The target is an S26 family signal peptidase from Streptomyces.

Target sequence: MVENRRRRFAFEVLEVTGPSMVPTLLHGDRLVVRYGASVRRGAVVVLRHPFQQDLLVVKRAVERRPGGSWWVLGDNPYNETGDSTVYGAVPDELVLATAVLRFRPAAPDQRSLRARLSWAVSALRPLWADPSASRRLRAR

Starting nanobody, numbered sequentially along the chain: EVKLVESGGGLVQPGGSLRLSCAASGSTFSKMAAGWYRQTPGKQRDLVADISINGIPDYGDSVKGRFTISRDNTKNTVYLQMNSLKPEDTAVYYCYGSDGRGNRYWGQGTQVTVSS

Modelled complex:
Amino acid sequence: MVENRRRRFAFEVLEVTGPSMVPTLLHGDRLVVRYGASVRRGAVVVLRHPFQQDLLVVKRAVERRPGGSWWVLGDNPYNETGDSTVYGAVPDELVLATAVLRFRPAAPDQRSLRARLSWAVSALRPLWADPSASRRLRAR
Amino acid sequence: EVKLVESGGGLVQPGGSLRLSCAASGSTFSKMAAGWYRQTPGKQRDLVADISINGIPDYGDSVKGRFTISRDNTKNTVYLQMNSLKPEDTAVYYCYGSDGRGNRYWGQGTQVTVSS
């Protein structure tokens, strides 16, 4: 571990915008992401949009594709999510990070210890890989 | 209700060609990624090819260079041109569509048999 330029598990906090990952993520959620980890099937990932590469998007990596790419989908069953159905499989080079936690900011009027504890329990949620999520949402 | 109907399957000799077609009703392929999976008995369905709404194709490793997927949105149809067919291409071929809301639709399947 002498090499100080090599990062194995760098973390960052990002803000979620838009509805494509509803109900998993809501607009305004904060997302803890881990760079440098391998992507597992069903993981929530941050990627550069293949045709607007200044744009970061959050999707679920649902299927590994040939040539080192992922088929990604949004979780929202009620809205178009702007995912691989539109732009195809996403090369690994554009898949930047895996999301590991979401944090939902507190309402501004939290006063009691009970309300703060209730919020803290519900505000943090792990984002585990869900290999079956796309089948349940897509089997119609 | 979305319905997908395949056609064009059949029996062909090794080295031959077939063209599969898949027509949609109840929705339009212009709003769907569409493609083909195939299944042999006792195995899971494997990706053969698909094409995104923006026209980006993707192919399974075993069919690259031999198969070509295309769509004609004016006819609401997706095509799979299969050239240089091999006995290992023998399978039931299922058309599928995937809309931008995560729904996936399947056809009933068409048999392709490559045999001398």

Every structure and outcome here is a computer prediction, and none is a laboratory measurement.

## Candidate 1

The first mutations are I56V/Y96D/G102A/N103F. The binder's Ile56 rests against the target's Phe51, while Tyr96, Gly102 and Asn103 only graze the target. The predicted verdict is reduced binding, so the starting design remains the current lead.

The new Phe103 packs against the target's Arg140, but Val56 hardly reaches its Phe51, and the binder's Gly100 loses a backbone hydrogen bond to target Thr81. These losses may outweigh the added packing.

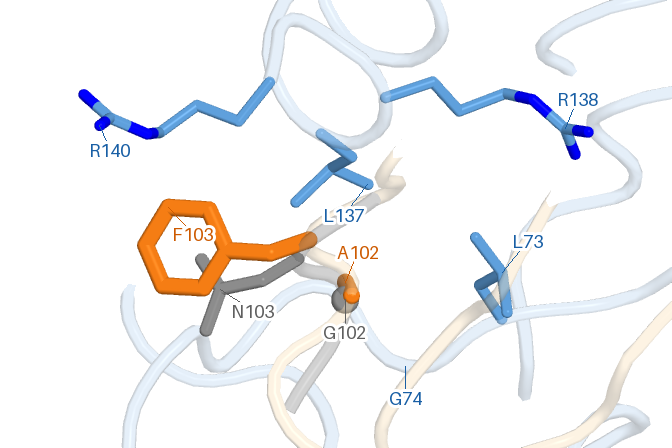
G102A and N103F near the target's Leu137, Arg138 and Arg140, with old side chains in gray, new ones in orange and target residues in blue. Dashes in these pictures mark polar contacts in a single prediction; only those that persist from model to model count as bonds in the text.

## Candidate 2

D58E/R104S changes two charged residues. Asp58 forms a salt bridge with the target's Arg65, and Arg104 forms one with its Glu63 while also lying near its Arg65 and Arg138. The pair is a large predicted loss for binding.

No reliable pose emerges. Serine cannot replace the positive charge facing Glu63, which is a plausible cause, though the longer glutamate could also contribute.

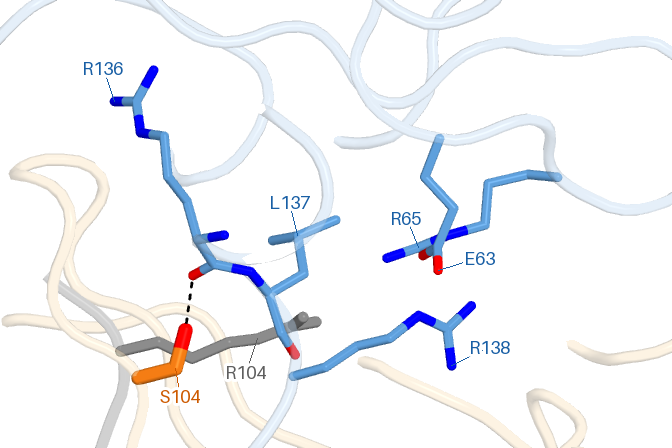
R104S beside the target's Glu63, Arg65 and Arg138.

## Candidate 3

Next comes S52E/N54I/G100T/G102E. Ser52 and Asn54 hydrogen-bond to the backbone of the target's Val86, Gly100 bonds to that of its Thr81, and Gly102 brushes its Leu137. Scoring the set suggests much poorer binding.

The model cannot place this binder with confidence. Glutamate may be too long and too charged for a spot where serine sits against the target's backbone, but any of the four mutations could be involved.

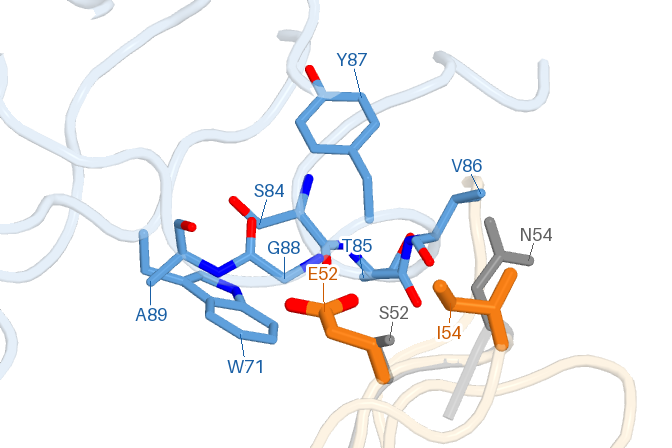
S52E and N54I, laid onto the earlier design's pose, near target Thr85, Val86 and Tyr87.

## Candidate 4

In D50P/S52M/R101S/R104N, Asp50 and Arg104 are the salt-bridge partners of target Arg65 and Glu63. Ser52 bonds to target Val86, and Arg101 lies along the target loop from Tyr78 to Glu80. With these mutations, the binder is predicted to hold the target far less firmly.

The pose is again unresolved. Removing two charge pairs is probably costly, and proline may also distort the binder's strand.

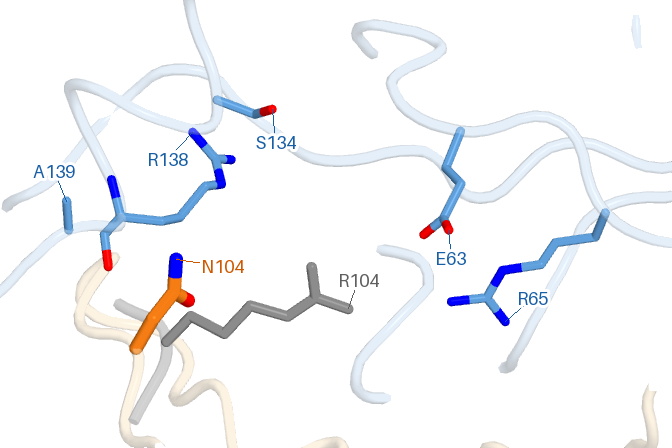
R104N, laid onto the earlier design's pose, near target Glu63, Arg65 and Arg138.

## Candidate 5

S52N/I56R stays within CDR2, the second binding loop, where Ser52 bonds to target Val86 and Ile56 packs against target Phe51. The computed verdict is sharply reduced binding.

There is no dependable complex to inspect. Asparagine may crowd the serine's site, and arginine puts a long, charged chain where a compact hydrophobic one met an aromatic ring.

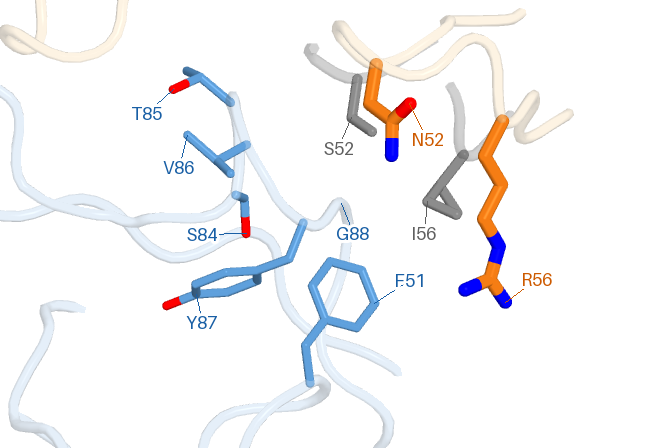
S52N and I56R near the target's Phe51, Val86 and Tyr87.

## Candidate 6

S52G/N54G/D99N/G100S touches two loops. Ser52 and Asn54 engage target Val86, Asp99 skims target Thr85, and Gly100 bonds to target Thr81. The combination is a heavy predicted loss for binding.

The prediction settles on no clear arrangement. Two new glycines remove side chains that met Val86 and may make CDR2 too flexible, although the CDR3 mutations cannot be ruled out.

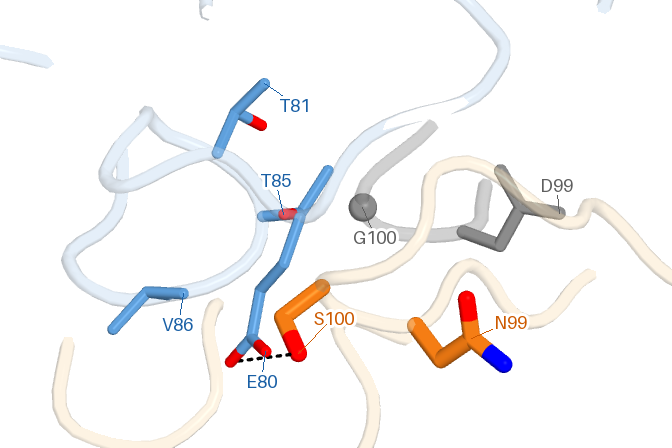
G100S and D99N near target Glu80, Thr81 and Thr85.

## Candidate 7

I56V/G100H alters the isoleucine on target Phe51 and the glycine whose backbone bonds to target Thr81. Scoring the pair suggests better binding, and it becomes the current lead.

Val56 packs against the target's Phe51 and Tyr87. His100 hydrogen-bonds to the target's Asp83, Arg138 and Glu80 backbone, and packs against its Glu80, Asp83 and Thr85. A polar ring suits this acidic loop and fills space that glycine left empty. That seems the likelier source of the gain, but neither mutation is tried alone.

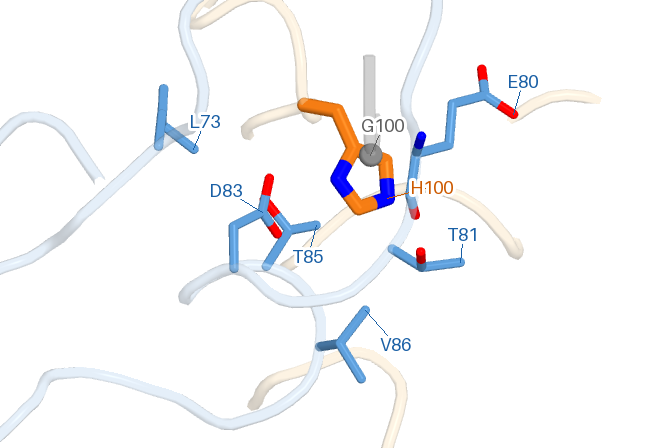
G100H among the target's Glu80, Asp83 and Thr85.

## Candidate 8

D50I/D58Y replaces two aspartates. In the current lead, Asp50 holds a salt bridge with target Arg65, while Asp58 now only skirts that arginine and target Ala89. With both replaced, the binder is expected to hold the target much less firmly.

No convincing pose appears. The likely problem is that Arg65 is left without an acidic partner on this part of the binder.

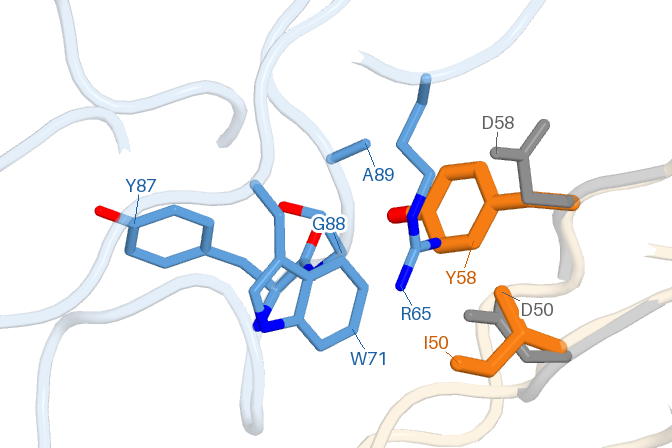
D58Y and D50I, laid onto the earlier design's pose, near target Arg65 and Trp71.

## Candidate 9

A34V/S98A makes two modest changes. Ala34 has no lasting contact with the target, and Ser98 lightly touches its Trp71 and Thr85. The predicted verdict is essentially unchanged binding, and the current lead stays.

Val34 is likewise out of contact, Ala98 just reaches Thr85, and the binder's Arg101 drops a hydrogen bond to target Arg138. Both mutated positions seem peripheral to the interface.

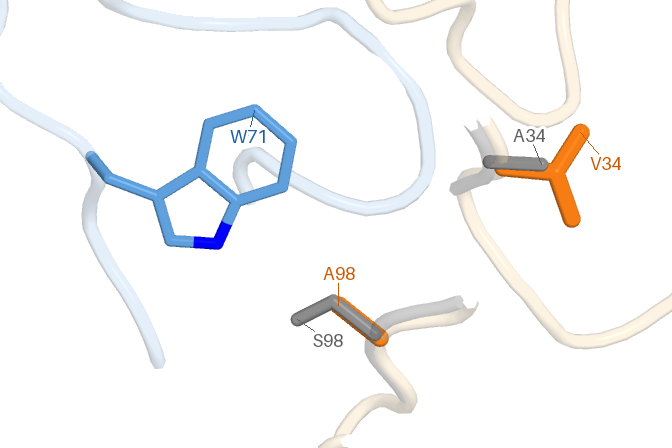
S98A and A34V with the target's Trp71.

## Candidate 10

In N54L/D58Y, Asn54 packs against target Val86 and shares a backbone hydrogen bond with it, while Asp58 is at the fringe of target Arg65. The pair is roughly binding-neutral in the prediction and is not carried forward.

Leu54 keeps the backbone bond, which needs no particular side chain, and also reaches target Phe51. Tyr58 lies against Arg65 and bonds to the backbone of target Pro66. Small losses at the binder's Ser52 and His100 may offset these gains. Since tyrosine is tolerated here, D50I becomes the main suspect in candidate 8.

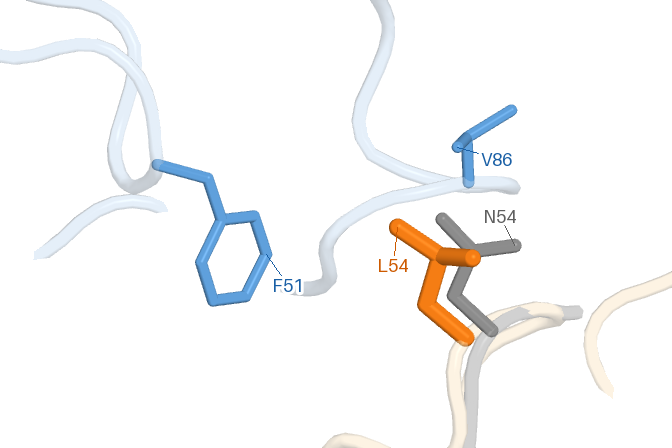
N54L beside target Phe51 and Val86.

## Candidate 11

The mutations are M32T/N54R/V56Y/H100R. Met32 grazes target Thr85, Asn54 bonds to target Val86, Val56 meets target Phe51 and Tyr87, and His100 sits against target Glu80, Asp83 and Thr85. Scoring this set suggests far poorer binding.

Thr32 makes no regular contact, and Tyr56 keeps both aromatic neighbors. Arg100 gains a salt bridge with Asp83 but loses the packing on Thr85, and Arg54 lacks the backbone bond to Val86. The new charge pair apparently cannot make up for a poorer fit.

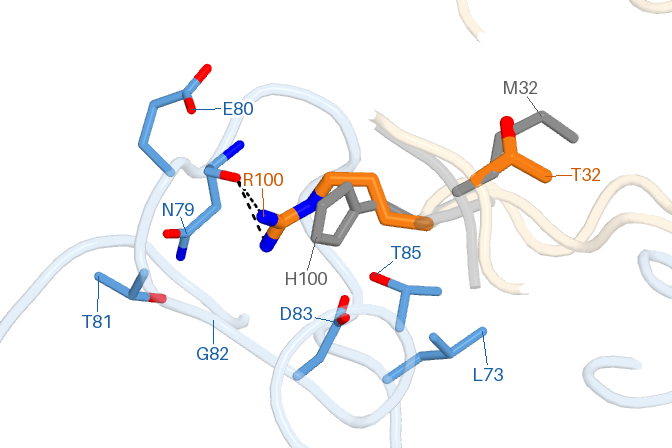
H100R and M32T near target Asn79, Glu80, Asp83 and Thr85.

## Candidate 12

N54L/H100S revisits the asparagine on target Val86 and the histidine on the target's acidic loop. With this pair, the binder is predicted to hold the target about as firmly, so the current lead stands.

Leu54 again adds packing on target Phe51, while Ser100 keeps only a hydrogen bond to target Asp83. That bond may be much of what position 100 contributes, or the leucine may compensate for the missing ring.

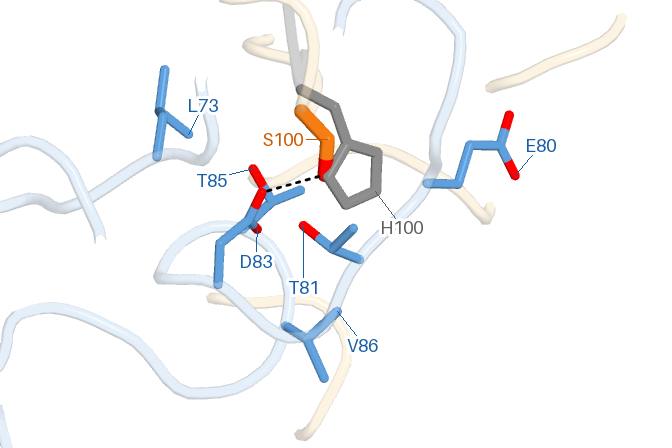
H100S near the target's Glu80, Asp83 and Thr85.

## Candidate 13

A33L/V56A enlarges one side chain and shrinks another. Ala33 nestles against target Trp71 and Thr85, and Val56 against target Phe51 and Tyr87. The modelled verdict is greatly reduced binding.

The binder finds no well-defined position. Leucine may not fit where a methyl group already touches the target, and alanine may be too short to reach the aromatic pair.

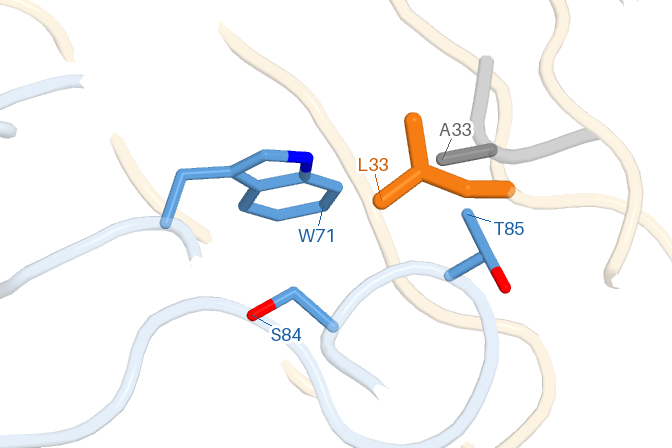
A33L beside target Trp71 and Thr85.

## Candidate 14

In I53N/D99R, Ile53 packs against target Thr85 and Val86 and bonds backbone to backbone with Thr85. Asp99 makes only glancing contact with target Leu73 and Thr85. The pair is a large predicted loss for binding.

Arg99 forms a salt bridge with target Glu80, but the pose shifts. Asn53 keeps its backbone bond without packing on Thr85, the binder's Asn54 loses its bond to Val86, and His100 lets go of Glu80. The added salt bridge seems to come at the expense of established contacts.

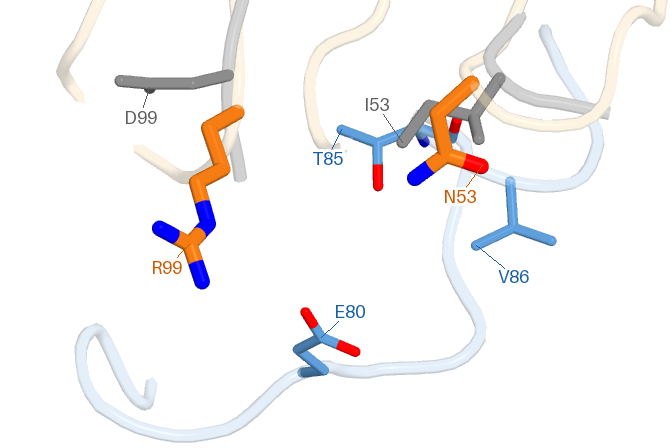
I53N and D99R near target Glu80, Thr85 and Val86.

## Candidate 15

S52P/N54G/D58P/G102K changes both the serine and the asparagine that bond to target Val86. Asp58 and Gly102 have only faint contacts, including target Arg65 and Arg138 respectively. Scoring the four suggests much poorer binding.

No trustworthy pose results. Two prolines and a glycine could reshape CDR2, and the lysine may be repelled by nearby target arginines.

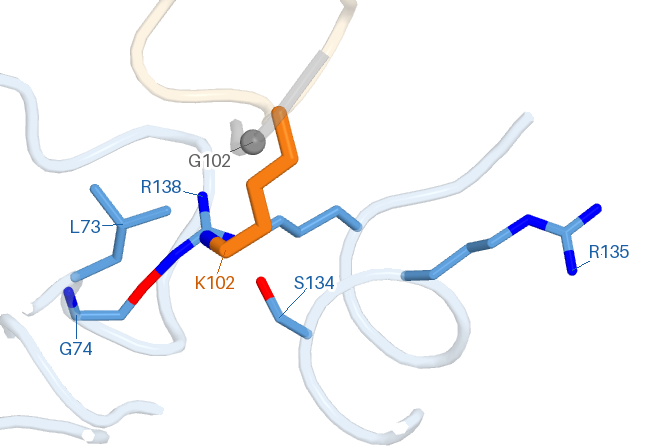
G102K, laid onto the earlier design's pose, near target Leu73, Arg135 and Arg138.

## Candidate 16

In A34V/N54L/D58Y/R104K, Ala34 is out of contact, Asn54 engages target Val86, and Asp58 brushes target Arg65. Arg104 pairs with target Glu63 but also sits near the like-charged Arg65. With these mutations, the binder is predicted to hold the target more firmly, making it the current lead.

Leu54 keeps its hold on Val86, Tyr58 meets target Arg65 and Pro66, and Val34 still makes no contact. Lys104 preserves the salt bridge without the close approach to Arg65. The other three mutations appeared in neutral candidates, so relief of that repulsion is a plausible explanation, though R104K is never isolated.

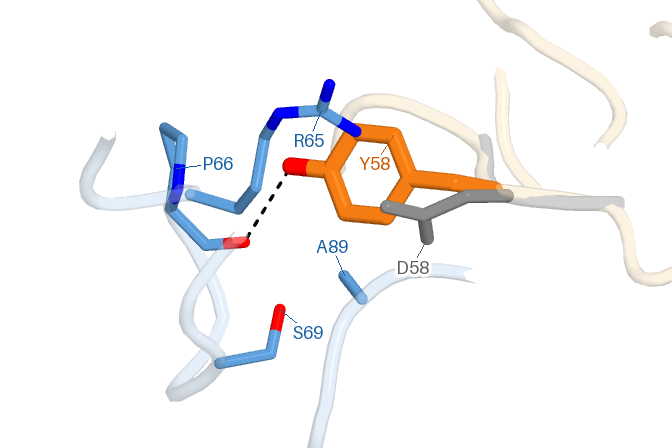
D58Y near the target's Arg65, Pro66 and Ala89.

## What the predictions favor

Candidate 16 is the best design overall, carrying A34V/N54L/I56V/D58Y/G100H/R104K. Its predicted binding is far better than the starting design's, and its interface is modelled with moderate confidence.

Final sequence: EVKLVESGGGLVQPGGSLRLSCAASGSTFSKMAVGWYRQTPGKQRDLVADISILGVPYYGDSVKGRFTISRDNTKNTVYLQMNSLKPEDTAVYYCYGSDHRGNKYWGQGTQVTVSS

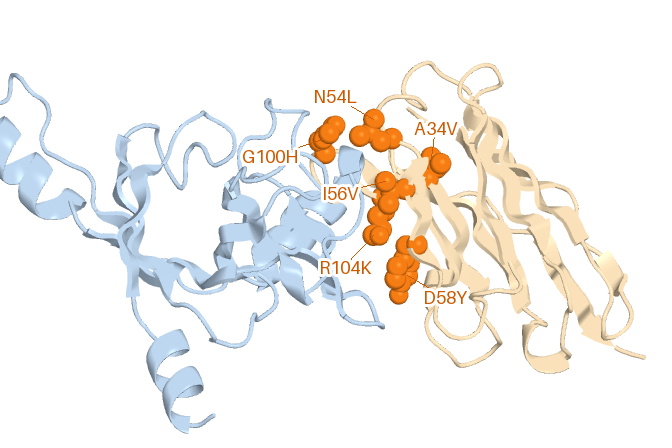
The final complex, with the target in pale blue, the binder in pale orange and side chains that differ from the start as orange spheres.

The predictions favor a binder that fits closely around the target's short helix at Thr85, Val86 and Tyr87. Binder positions 52 to 54 supply hydrogen bonds to its backbone, with serine at 52, hydrophobic isoleucine at 53, and asparagine or leucine at 54. A small alanine at 33 suits target Trp71, and a compact, branched side chain at 56 suits target Phe51 and Tyr87.

Around that core, the favored designs match the target's charges. Binder Asp50 pairs with target Arg65, which Tyr58 can also pack against, and a positive residue at 104, lysine in the best design, pairs with target Glu63. Position 100 does well with a hydrogen-bonding partner for target Asp83, such as histidine or serine.

The changes to avoid are replacing Ser52, removing the charge at 50 or 104, adding bulk at 33, putting prolines or extra glycines in CDR2, and adding arginines that gain a salt bridge while the fit loosens. Each occurs only alongside other mutations, so these are patterns in the predictions and not established effects of single residues.